# Reshaping a nanobody against an MBL fold metallo-hydrolase

Our target was an MBL fold metallo-hydrolase from the Terrabacteria group, possibly a single domain of it: MSFWICATCAVEHSEQVDVCAICADERQWVPADGQHWTTLDELAAAGTTVAIEEVEPRLFGITSKPPAGIGQQSMLVQTDEGNLLWDPIGFVDDDAVRRVRELGGIAAIVASHPHMYGVQVEWSHRLGDVPVYVSEADAEWVARQDPVIRTWSGKLTPLPGVTLIQPGGHFPGSAVTHWADGADGKGVLLSGDTVFANPDRTSVSFMRSYPNRIPLSGAVVDRVARSLEIFDYDRLYNNFGSVIPVDAKAIVRRSADRHAAWVRGDYDHLT

Our starting binder was a 112-residue nanobody: EVQLVESGGGLVQAGGSLRLSCVASGIDHGLLYMAWYRQPPGNERDWVATIVFERLIYADSVKGRFTVSRDNAKNTLYLQMNSLEPEDTATYYCWDYFENIWGQGTLVTVSS

Co-folded model of the target and the binder:
Amino acid sequence: MSFWICATCAVEHSEQVDVCAICADERQWVPADGQHWTTLDELAAAGTTVAIEEVEPRLFGITSKPPAGIGQQSMLVQTDEGNLLWDPIGFVDDDAVRRVRELGGIAAIVASHPHMYGVQVEWSHRLGDVPVYVSEADAEWVARQDPVIRTWSGKLTPLPGVTLIQPGGHFPGSAVTHWADGADGKGVLLSGDTVFANPDRTSVSFMRSYPNRIPLSGAVVDRVARSLEIFDYDRLYNNFGSVIPVDAKAIVRRSADRHAAWVRGDYDHLT
Amino acid sequence: EVQLVESGGGLVQAGGSLRLSCVASGIDHGLLYMAWYRQPPGNERDWVATIVFERLIYADSVKGRFTVSRDNAKNTLYLQMNSLEPEDTATYYCWDYFENIWGQGTLVTVSS
């Protein structure tokens, strides 16, 4: 069946609606000249390609060049029992499918939240009609329904050593993936926008909207940080290629505490 | 009204360097998501590099030789081009994602 790609966020839609609901939400934006649509064929004809890079042993970053949408990056988690495609991007072609098959294919696809849905159904269809897991709390944002979509809530373990939970925050169903074998067995957190690695690489942010700078309350941020304490992890990757390379668990807790202190006024004397 | 004006193009010998500027006027969004494209003589426009929020992304053909930067105080996007090759000869355009507008371009000619 035909589908359309929002030229702004790169999320697949079954219809060319007047405005992409995801982009019209206060977490995103609609361009000043209005809604535009594209297709995989148009993107390919314009020269779009897929880059796949190993960022650490058995973890691969997948991006488009030029960036599709808002510059999202997928992560492919490679395990002996299959591979997870986390945060699928809004472009796929035959060459990308071939290269992913050479890495062992995929067993499941999960987006952390609606901004990362990309062309998740199309990735699934091209790679064996694998399950696409969508948070039940965020299911209203799905713009291309398909039988491959499975809703989930709470906790999901799609592969041994790969565990997802839903701390929320950015969206009600905002999820993270914990990969126990990552970082030489110390653990990796794939955070999506639930927790955003800051440019200093020694702090993180928690926002309802990063581009529009809409905050979360101290209580929500504390809940998010506390939910992650069940995991051991040393490294954190977000969905735009930013990283906290070491001590990530401590940095997440410290950053959450800093956020809560600021929003309750503990540092008002400094401004 | 948003306008983008490129400058800094010219004739340069292979191996040389140039710095292109793109001055933005009327931008309310800052320089959060912008790109450089180029159009070689007789060819289609090719993507060169993108700055998107805090990330810099380069086409393989220019990676390691070109650098994008921005100066928000001057509302200016820069493209520093080093180790120039004849294949870099093109009209260079900047593009703003949020307004979906292009500048008029600046010509770079790299002689062998």

The site lay mostly on target loops, around Trp29 and Asp33, Pro66 to Gly71, Phe196 and Pro199, Tyr210 to Arg213, and Phe240, with strands contributing Lys65, Gly241 and Ser242. Numbering runs sequentially along each chain and follows no antibody scheme.

All structures and binding effects here were computed, and only experiments could confirm them. Each variant was built on, and compared with, the best design up to that point, which we will call the baseline.

## 1. Tyr97His + Asn100Asp

We began in the binder's CDR3. Tyr97 lay against the target's Thr8 and Trp29 and hydrogen-bonded to the Thr8 backbone, while Asn100 hydrogen-bonded to the target's Asp33. According to the prediction, these replacements made the binder worse at holding the target. No reliable pose emerged, and either change could have been responsible. The baseline stood.

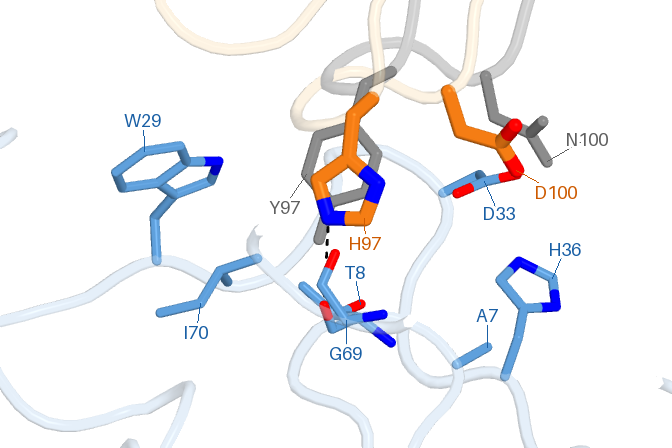
Tyr97His + Asn100Asp near the target's Thr8, Trp29 and Asp33, with old side chains gray, new ones orange and target residues blue. The close-ups each come from a single predicted structure, whose polar contacts are dashed; the discussion ignores those that don't recur across predictions.

## 2. Asn100Asp

Here the amide that bonded to the target's Asp33 became a carboxylate, with no other change. With this replacement, the complex was expected to be much less stable, and we kept the baseline. Again the binder could not be placed with confidence. Asparagine can donate a hydrogen bond to an acid, whereas aspartate would probably repel it.

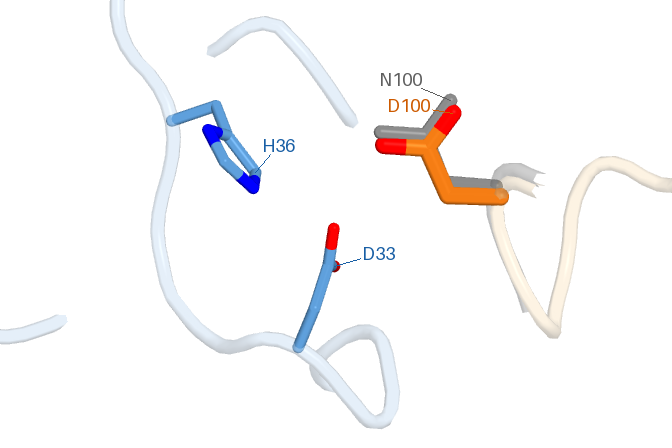
Asn100Asp laid onto the earlier design's pose, beside the target's Asp33 and His36.

## 3. Tyr33Phe + Tyr58Gln

The binder's Tyr33, in CDR1, rested on the target's Ile70 and hydrogen-bonded to the Gly69 backbone. Tyr58, in CDR2, only grazed the target's Lys65. The computed verdict was improved binding, and both replacements entered the baseline.

Phe33 gave up the hydrogen bond but stayed on Ile70, Gln58 still only brushed Lys65, and the binder's Val52 gained contact with the target's Phe240. The hydroxyl at 33 thus seemed dispensable, though neither replacement could claim the gain alone.

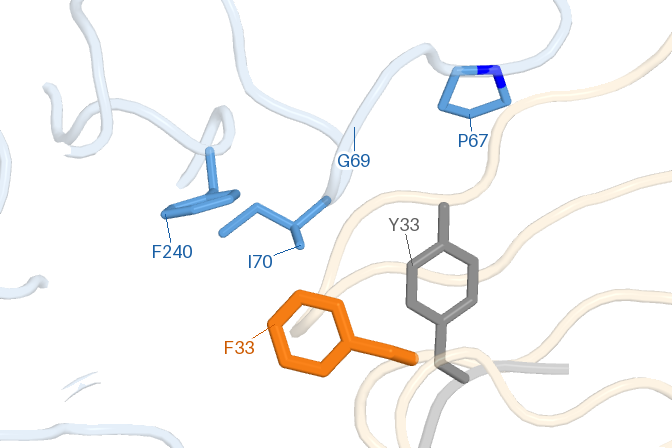
Tyr33Phe with the target's Pro67, Gly69, Ile70 and Phe240.

## 4. Phe33Met + Phe53Tyr

The binder's Phe33 leaned on the target's Ile70, and Phe53, in CDR2, sat against the target's Phe196 and Phe240. Bearing these replacements, the binder was predicted to bind about as strongly as before, so the baseline stayed. Both new residues kept the old partners, although Val52 lost touch with Phe240. Preserving a nonpolar chain at 33 and a ring at 53 may have been enough.

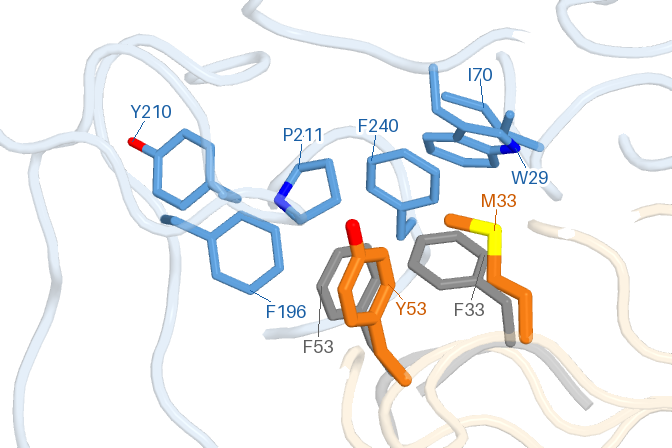
Phe33Met + Phe53Tyr among the target's Trp29, Ile70, Phe196 and Phe240.

## 5. Arg55His

Arg55, in the binder's CDR2, hydrogen-bonded to the target's Gln73 and to the backbone of Gly71 and Phe240. With histidine there, modelled binding was far weaker than that of the baseline, which we retained. The variant had no dependable pose. Histidine is polar, but its rigid ring may have been unable to line up with those partners.

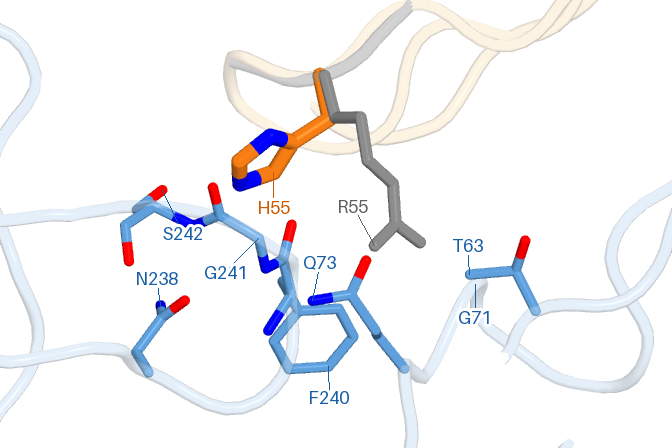
Arg55His laid onto the earlier design's pose, near the target's Gly71, Gln73 and Phe240.

## 6. Arg55Ile

The same arginine, with its bonds to the target's Gly71, Gln73 and Phe240, now gave way to a branched hydrocarbon. The prediction made this binder much worse at holding the target, and the baseline was unchanged. No convincing pose was found. Isoleucine's side chain cannot hydrogen-bond, so it probably left the target's polar groups unsatisfied.

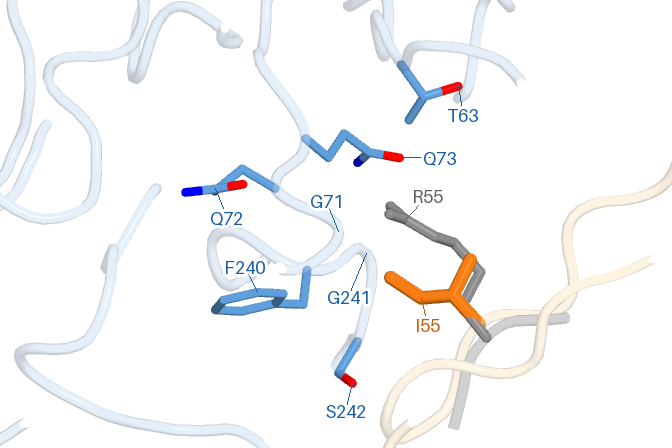
Arg55Ile near the target's Gly71, Gln73, Phe240 and Ser242.

## 7. Phe53Lys

Next, the binder's ring that nestled against the target's Phe196 and Phe240 became a charged, flexible chain. With lysine at 53, the complex was computed to be far less stable, and we set the variant aside. Its pose was uncertain. Since tyrosine had been tolerated, this aromatic patch likely favored a ring over a charge that is costly to bury.

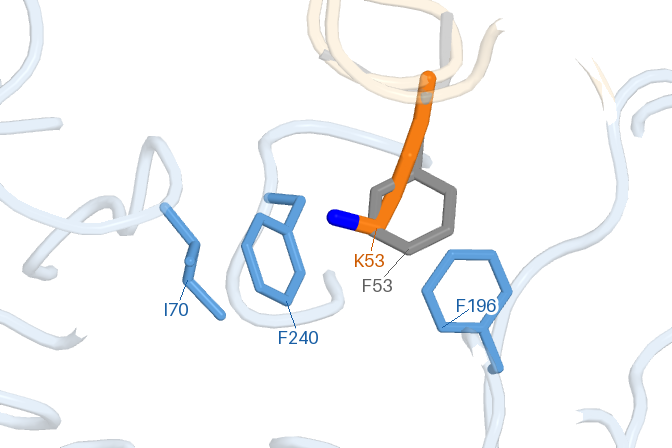
Phe53Lys laid onto the earlier design's pose, with the target's Ile70, Phe196 and Phe240.

## 8. Phe98Met

Phe98, in the binder's CDR3, pressed against the target's Trp29 and made a backbone hydrogen bond with it. The predicted verdict on methionine was improved binding, and Met98 joined the baseline.

Both interactions with Trp29 survived. The binder's Phe33 exchanged the target's Ile70 for Pro211, and Asn100 now also lay against the target's Asp33. A flexible thioether may have fitted the tryptophan in a way that let neighboring residues settle.

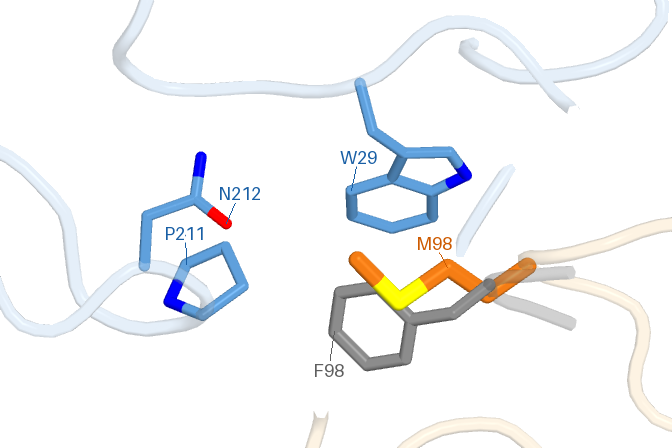
Phe98Met with the target's Trp29, Pro211 and Asn212.

## 9. Thr50Ile

Thr50, in the binder's CDR2, touched the target's Pro67. Carrying isoleucine instead, the binder was predicted to bind much less strongly, so threonine stayed.

Ile50 still met Pro67, but the binder's framework Trp47 lost that proline. Tyr97, which by now rested on the target's Ile70, lost that contact while Val52 gained it. The extra bulk probably displaced its neighbors, even though a hydrophobic residue looked a natural partner for proline.

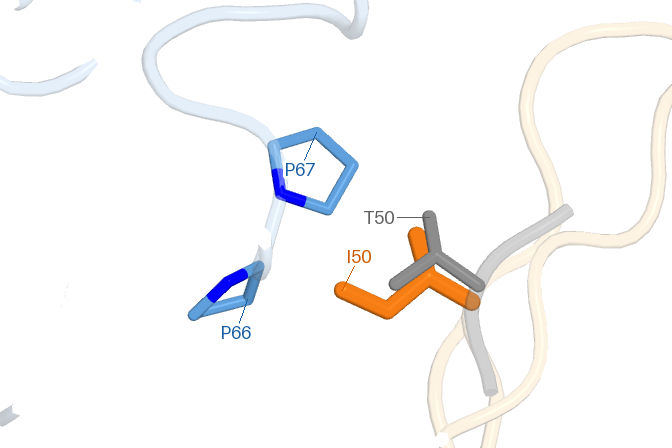
Thr50Ile beside the target's Pro66 and Pro67.

## 10. Asp28Ala + Val52Asn

The binder's Asp28, in CDR1, scarcely reached the target's Arg213, while Val52, in CDR2, lay against the target's Gly71 and Phe240. This variant's computed binding was far weaker than the baseline's, and neither replacement was kept.

Ala28 made no lasting contact. Asn52 stayed on Phe240 and hydrogen-bonded to the target's Ile70 backbone, while the binder's Tyr97 lost its packing on Ile70. Burying an amide may have cost more than the bond repaid, although removing the acid at 28 could also have mattered.

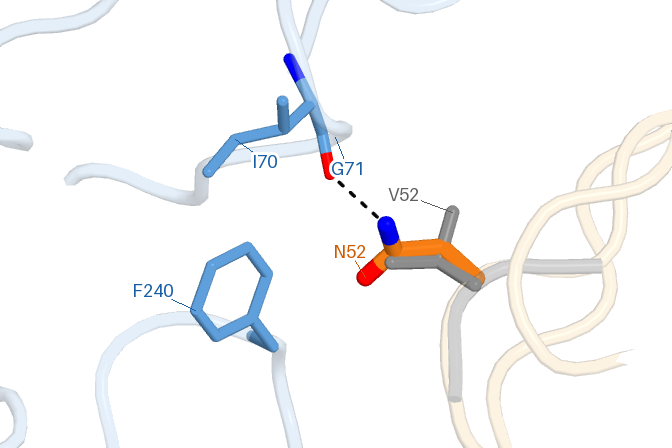
Val52Asn with the target's Ile70, Gly71 and Phe240.

## 11. Asn100Asp

We met this replacement again on the baseline containing Met98, where Asn100 both touched and hydrogen-bonded to the target's Asp33. According to the prediction, it left the binder far worse at holding the target, so Asn100 remained.

This time a pose showed Asp100 close to Asp33, negative charge facing negative charge, which supported repulsion as the cause. New contacts from the binder's His29 to the target's Arg213, and from Val52 to Ile70, evidently did not compensate.

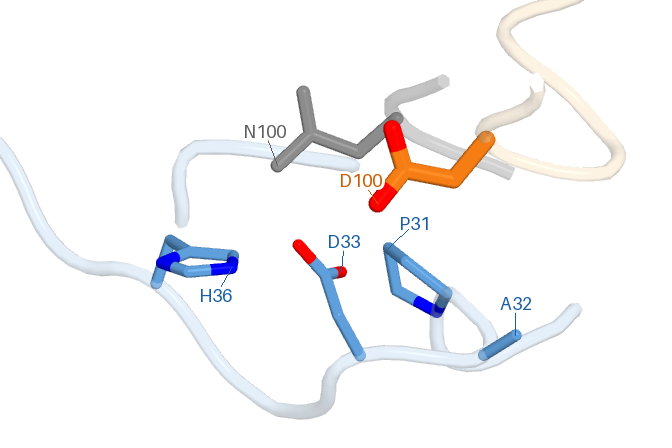
Asn100Asp near the target's Pro31, Ala32, Asp33 and His36.

## 12. Arg55Asn

In the current baseline, the binder's Arg55 merely rested on the target's Gly241, without its earlier hydrogen bonds. Once the binder acquired asparagine there, the complex was expected to be more stable, and this became the baseline.

Asn55 hydrogen-bonded to the target's Ser242 and the Phe240 backbone, and the binder's Gln58 gained a backbone hydrogen bond with the target's Lys65. A compact amide apparently offered a bonding geometry that histidine and isoleucine could not, though those were tried on an earlier baseline.

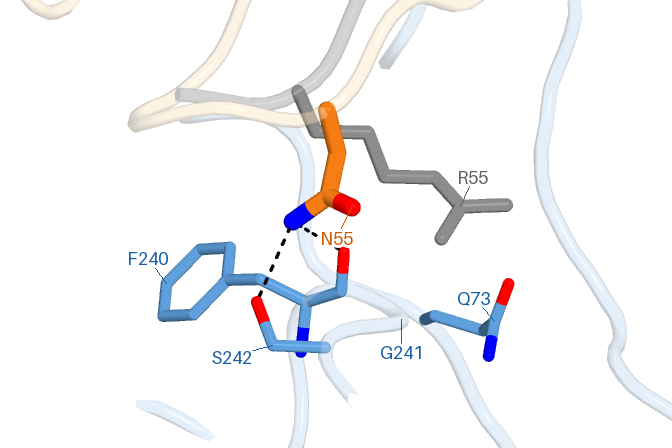
Arg55Asn with the target's Gln73, Phe240, Gly241 and Ser242.

## 13. Gln58Glu

The binder's Gln58 met the target's Lys65 through that backbone hydrogen bond. The computed verdict on glutamate was essentially unchanged binding, and we stayed with glutamine. The bond persisted and no salt bridge appeared. A contact made through the backbone probably cared little about the side chain's charge.

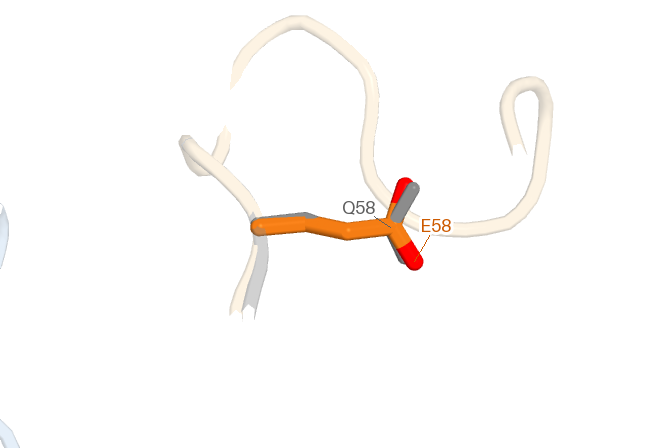
Gln58Glu, with no target residue close enough to be drawn.

## 14. Val52Leu + Glu54Pro

In the binder's CDR2, Val52 touched the target's Phe240 and Glu54 lay along the target's Pro199. Bearing both replacements, the binder was predicted to bind far less strongly, and the baseline held. No trustworthy pose was obtained. Leucine might have crowded the interface, or proline might have distorted the loop, and we could not separate the two.

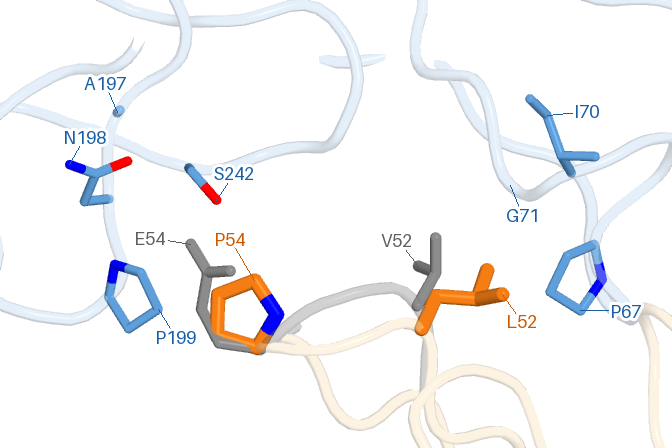
Val52Leu + Glu54Pro near the target's Ile70, Gly71, Pro199 and Ser242.

## 15. Met98Phe + Asn100Asp

The binder's Met98 engaged the target's Trp29, and Asn100 the target's Asp33, each by packing and hydrogen bonding. Modelled binding for this pair was much weaker than for the baseline, which we kept. The pose was unresolved. Asp100 was the likelier culprit, having been very costly alone, but the restored ring may have added to the loss.

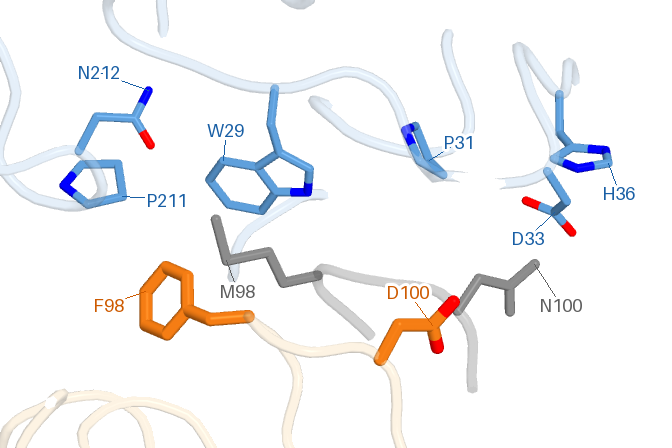
Met98Phe + Asn100Asp near the target's Trp29, Pro31, Asp33 and Pro211.

## 16. Phe33Tyr + Glu54Tyr

The binder's Phe33 now sat against the target's Trp29 and Pro211, and Glu54 still lay on Pro199. In the prediction, the tyrosines made the binder worse at holding the target, so neither was adopted.

Both kept their predecessors' partners, but the binder lost the hydrogen bonds from Gln58 to the target's Lys65 and from Tyr97 to the Ile70 backbone. Either tyrosine might have nudged the binder out of position.

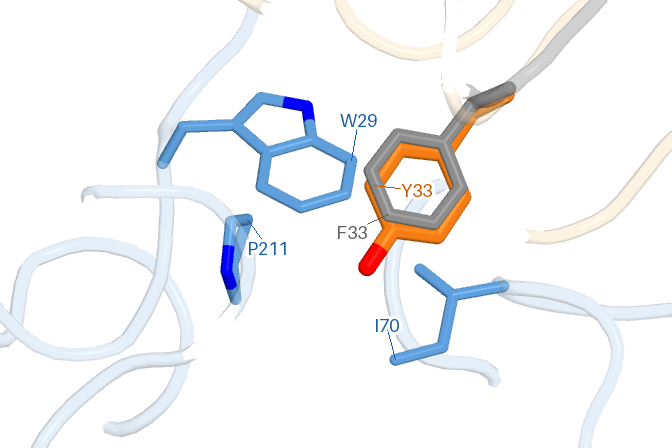
Phe33Tyr with the target's Trp29, Ile70 and Pro211.

## 17. Met98Phe

Here only Met98 changed, the binder residue that packed against the target's Trp29 and shared a backbone hydrogen bond with it. With phenylalanine restored, the complex was predicted to be less stable, and methionine stayed.

The Trp29 contacts remained and the binder's Val52 picked up the target's Ile70, but Tyr97 lost its hydrogen bond to that residue's backbone. Together with variant 8, this suggested that the rigid ring fitted its surroundings less comfortably.

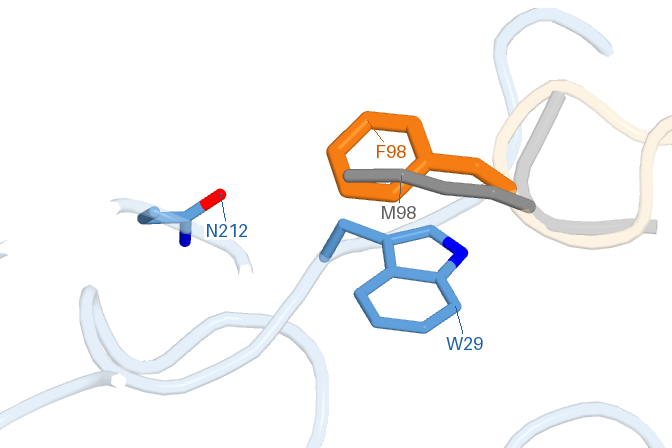
Met98Phe beside the target's Trp29 and Asn212.

## What this target wants from a binder

The best design was variant 12, carrying Tyr33Phe + Arg55Asn + Tyr58Gln + Phe98Met: EVQLVESGGGLVQAGGSLRLSCVASGIDHGLLFMAWYRQPPGNERDWVATIVFENLIQADSVKGRFTVSRDNAKNTLYLQMNSLEPEDTATYYCWDYMENIWGQGTLVTVSS

It was predicted to bind far better than the starting nanobody, and its interface was modelled with confidence.

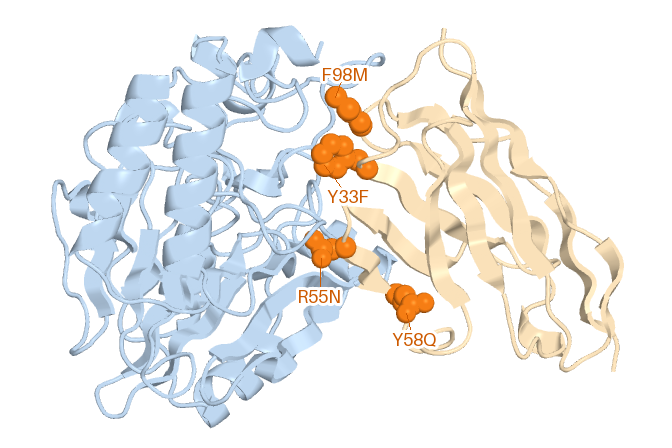
The final complex, with the target pale blue, the binder pale orange and side chains that differ from the start as orange spheres.

The predictions favored nonpolar side chains of the right shape on the target's aromatic residues and prolines. That meant an aromatic ring at binder position 53 against Phe196, Tyr210 and Phe240, a flexible methionine at 98 on Trp29, and phenylalanine at 33 on Trp29 and Pro211. A small threonine at 50 suited Pro67, and valine at 52 against Phe240 was best left alone, although it was changed only in pairs.

At polar spots, they favored neutral amides: Asn55 for the target's Ser242 and Phe240 backbone, and Asn100 for its Asp33. Position 58 accepted glutamine or glutamate. The binder's Tyr97 held the target's Ile70, a contact that several weaker variants disturbed. Trp47, Ile57 and the Asp60 salt bridge covered the target's Lys65 to Pro67 stretch, but were never varied.

Above all, the predictions argued against an acid at binder position 100, lysine at 53, extra bulk at 50, and histidine or isoleucine at 55. They also discouraged gaining a contact at the expense of the neighboring ones.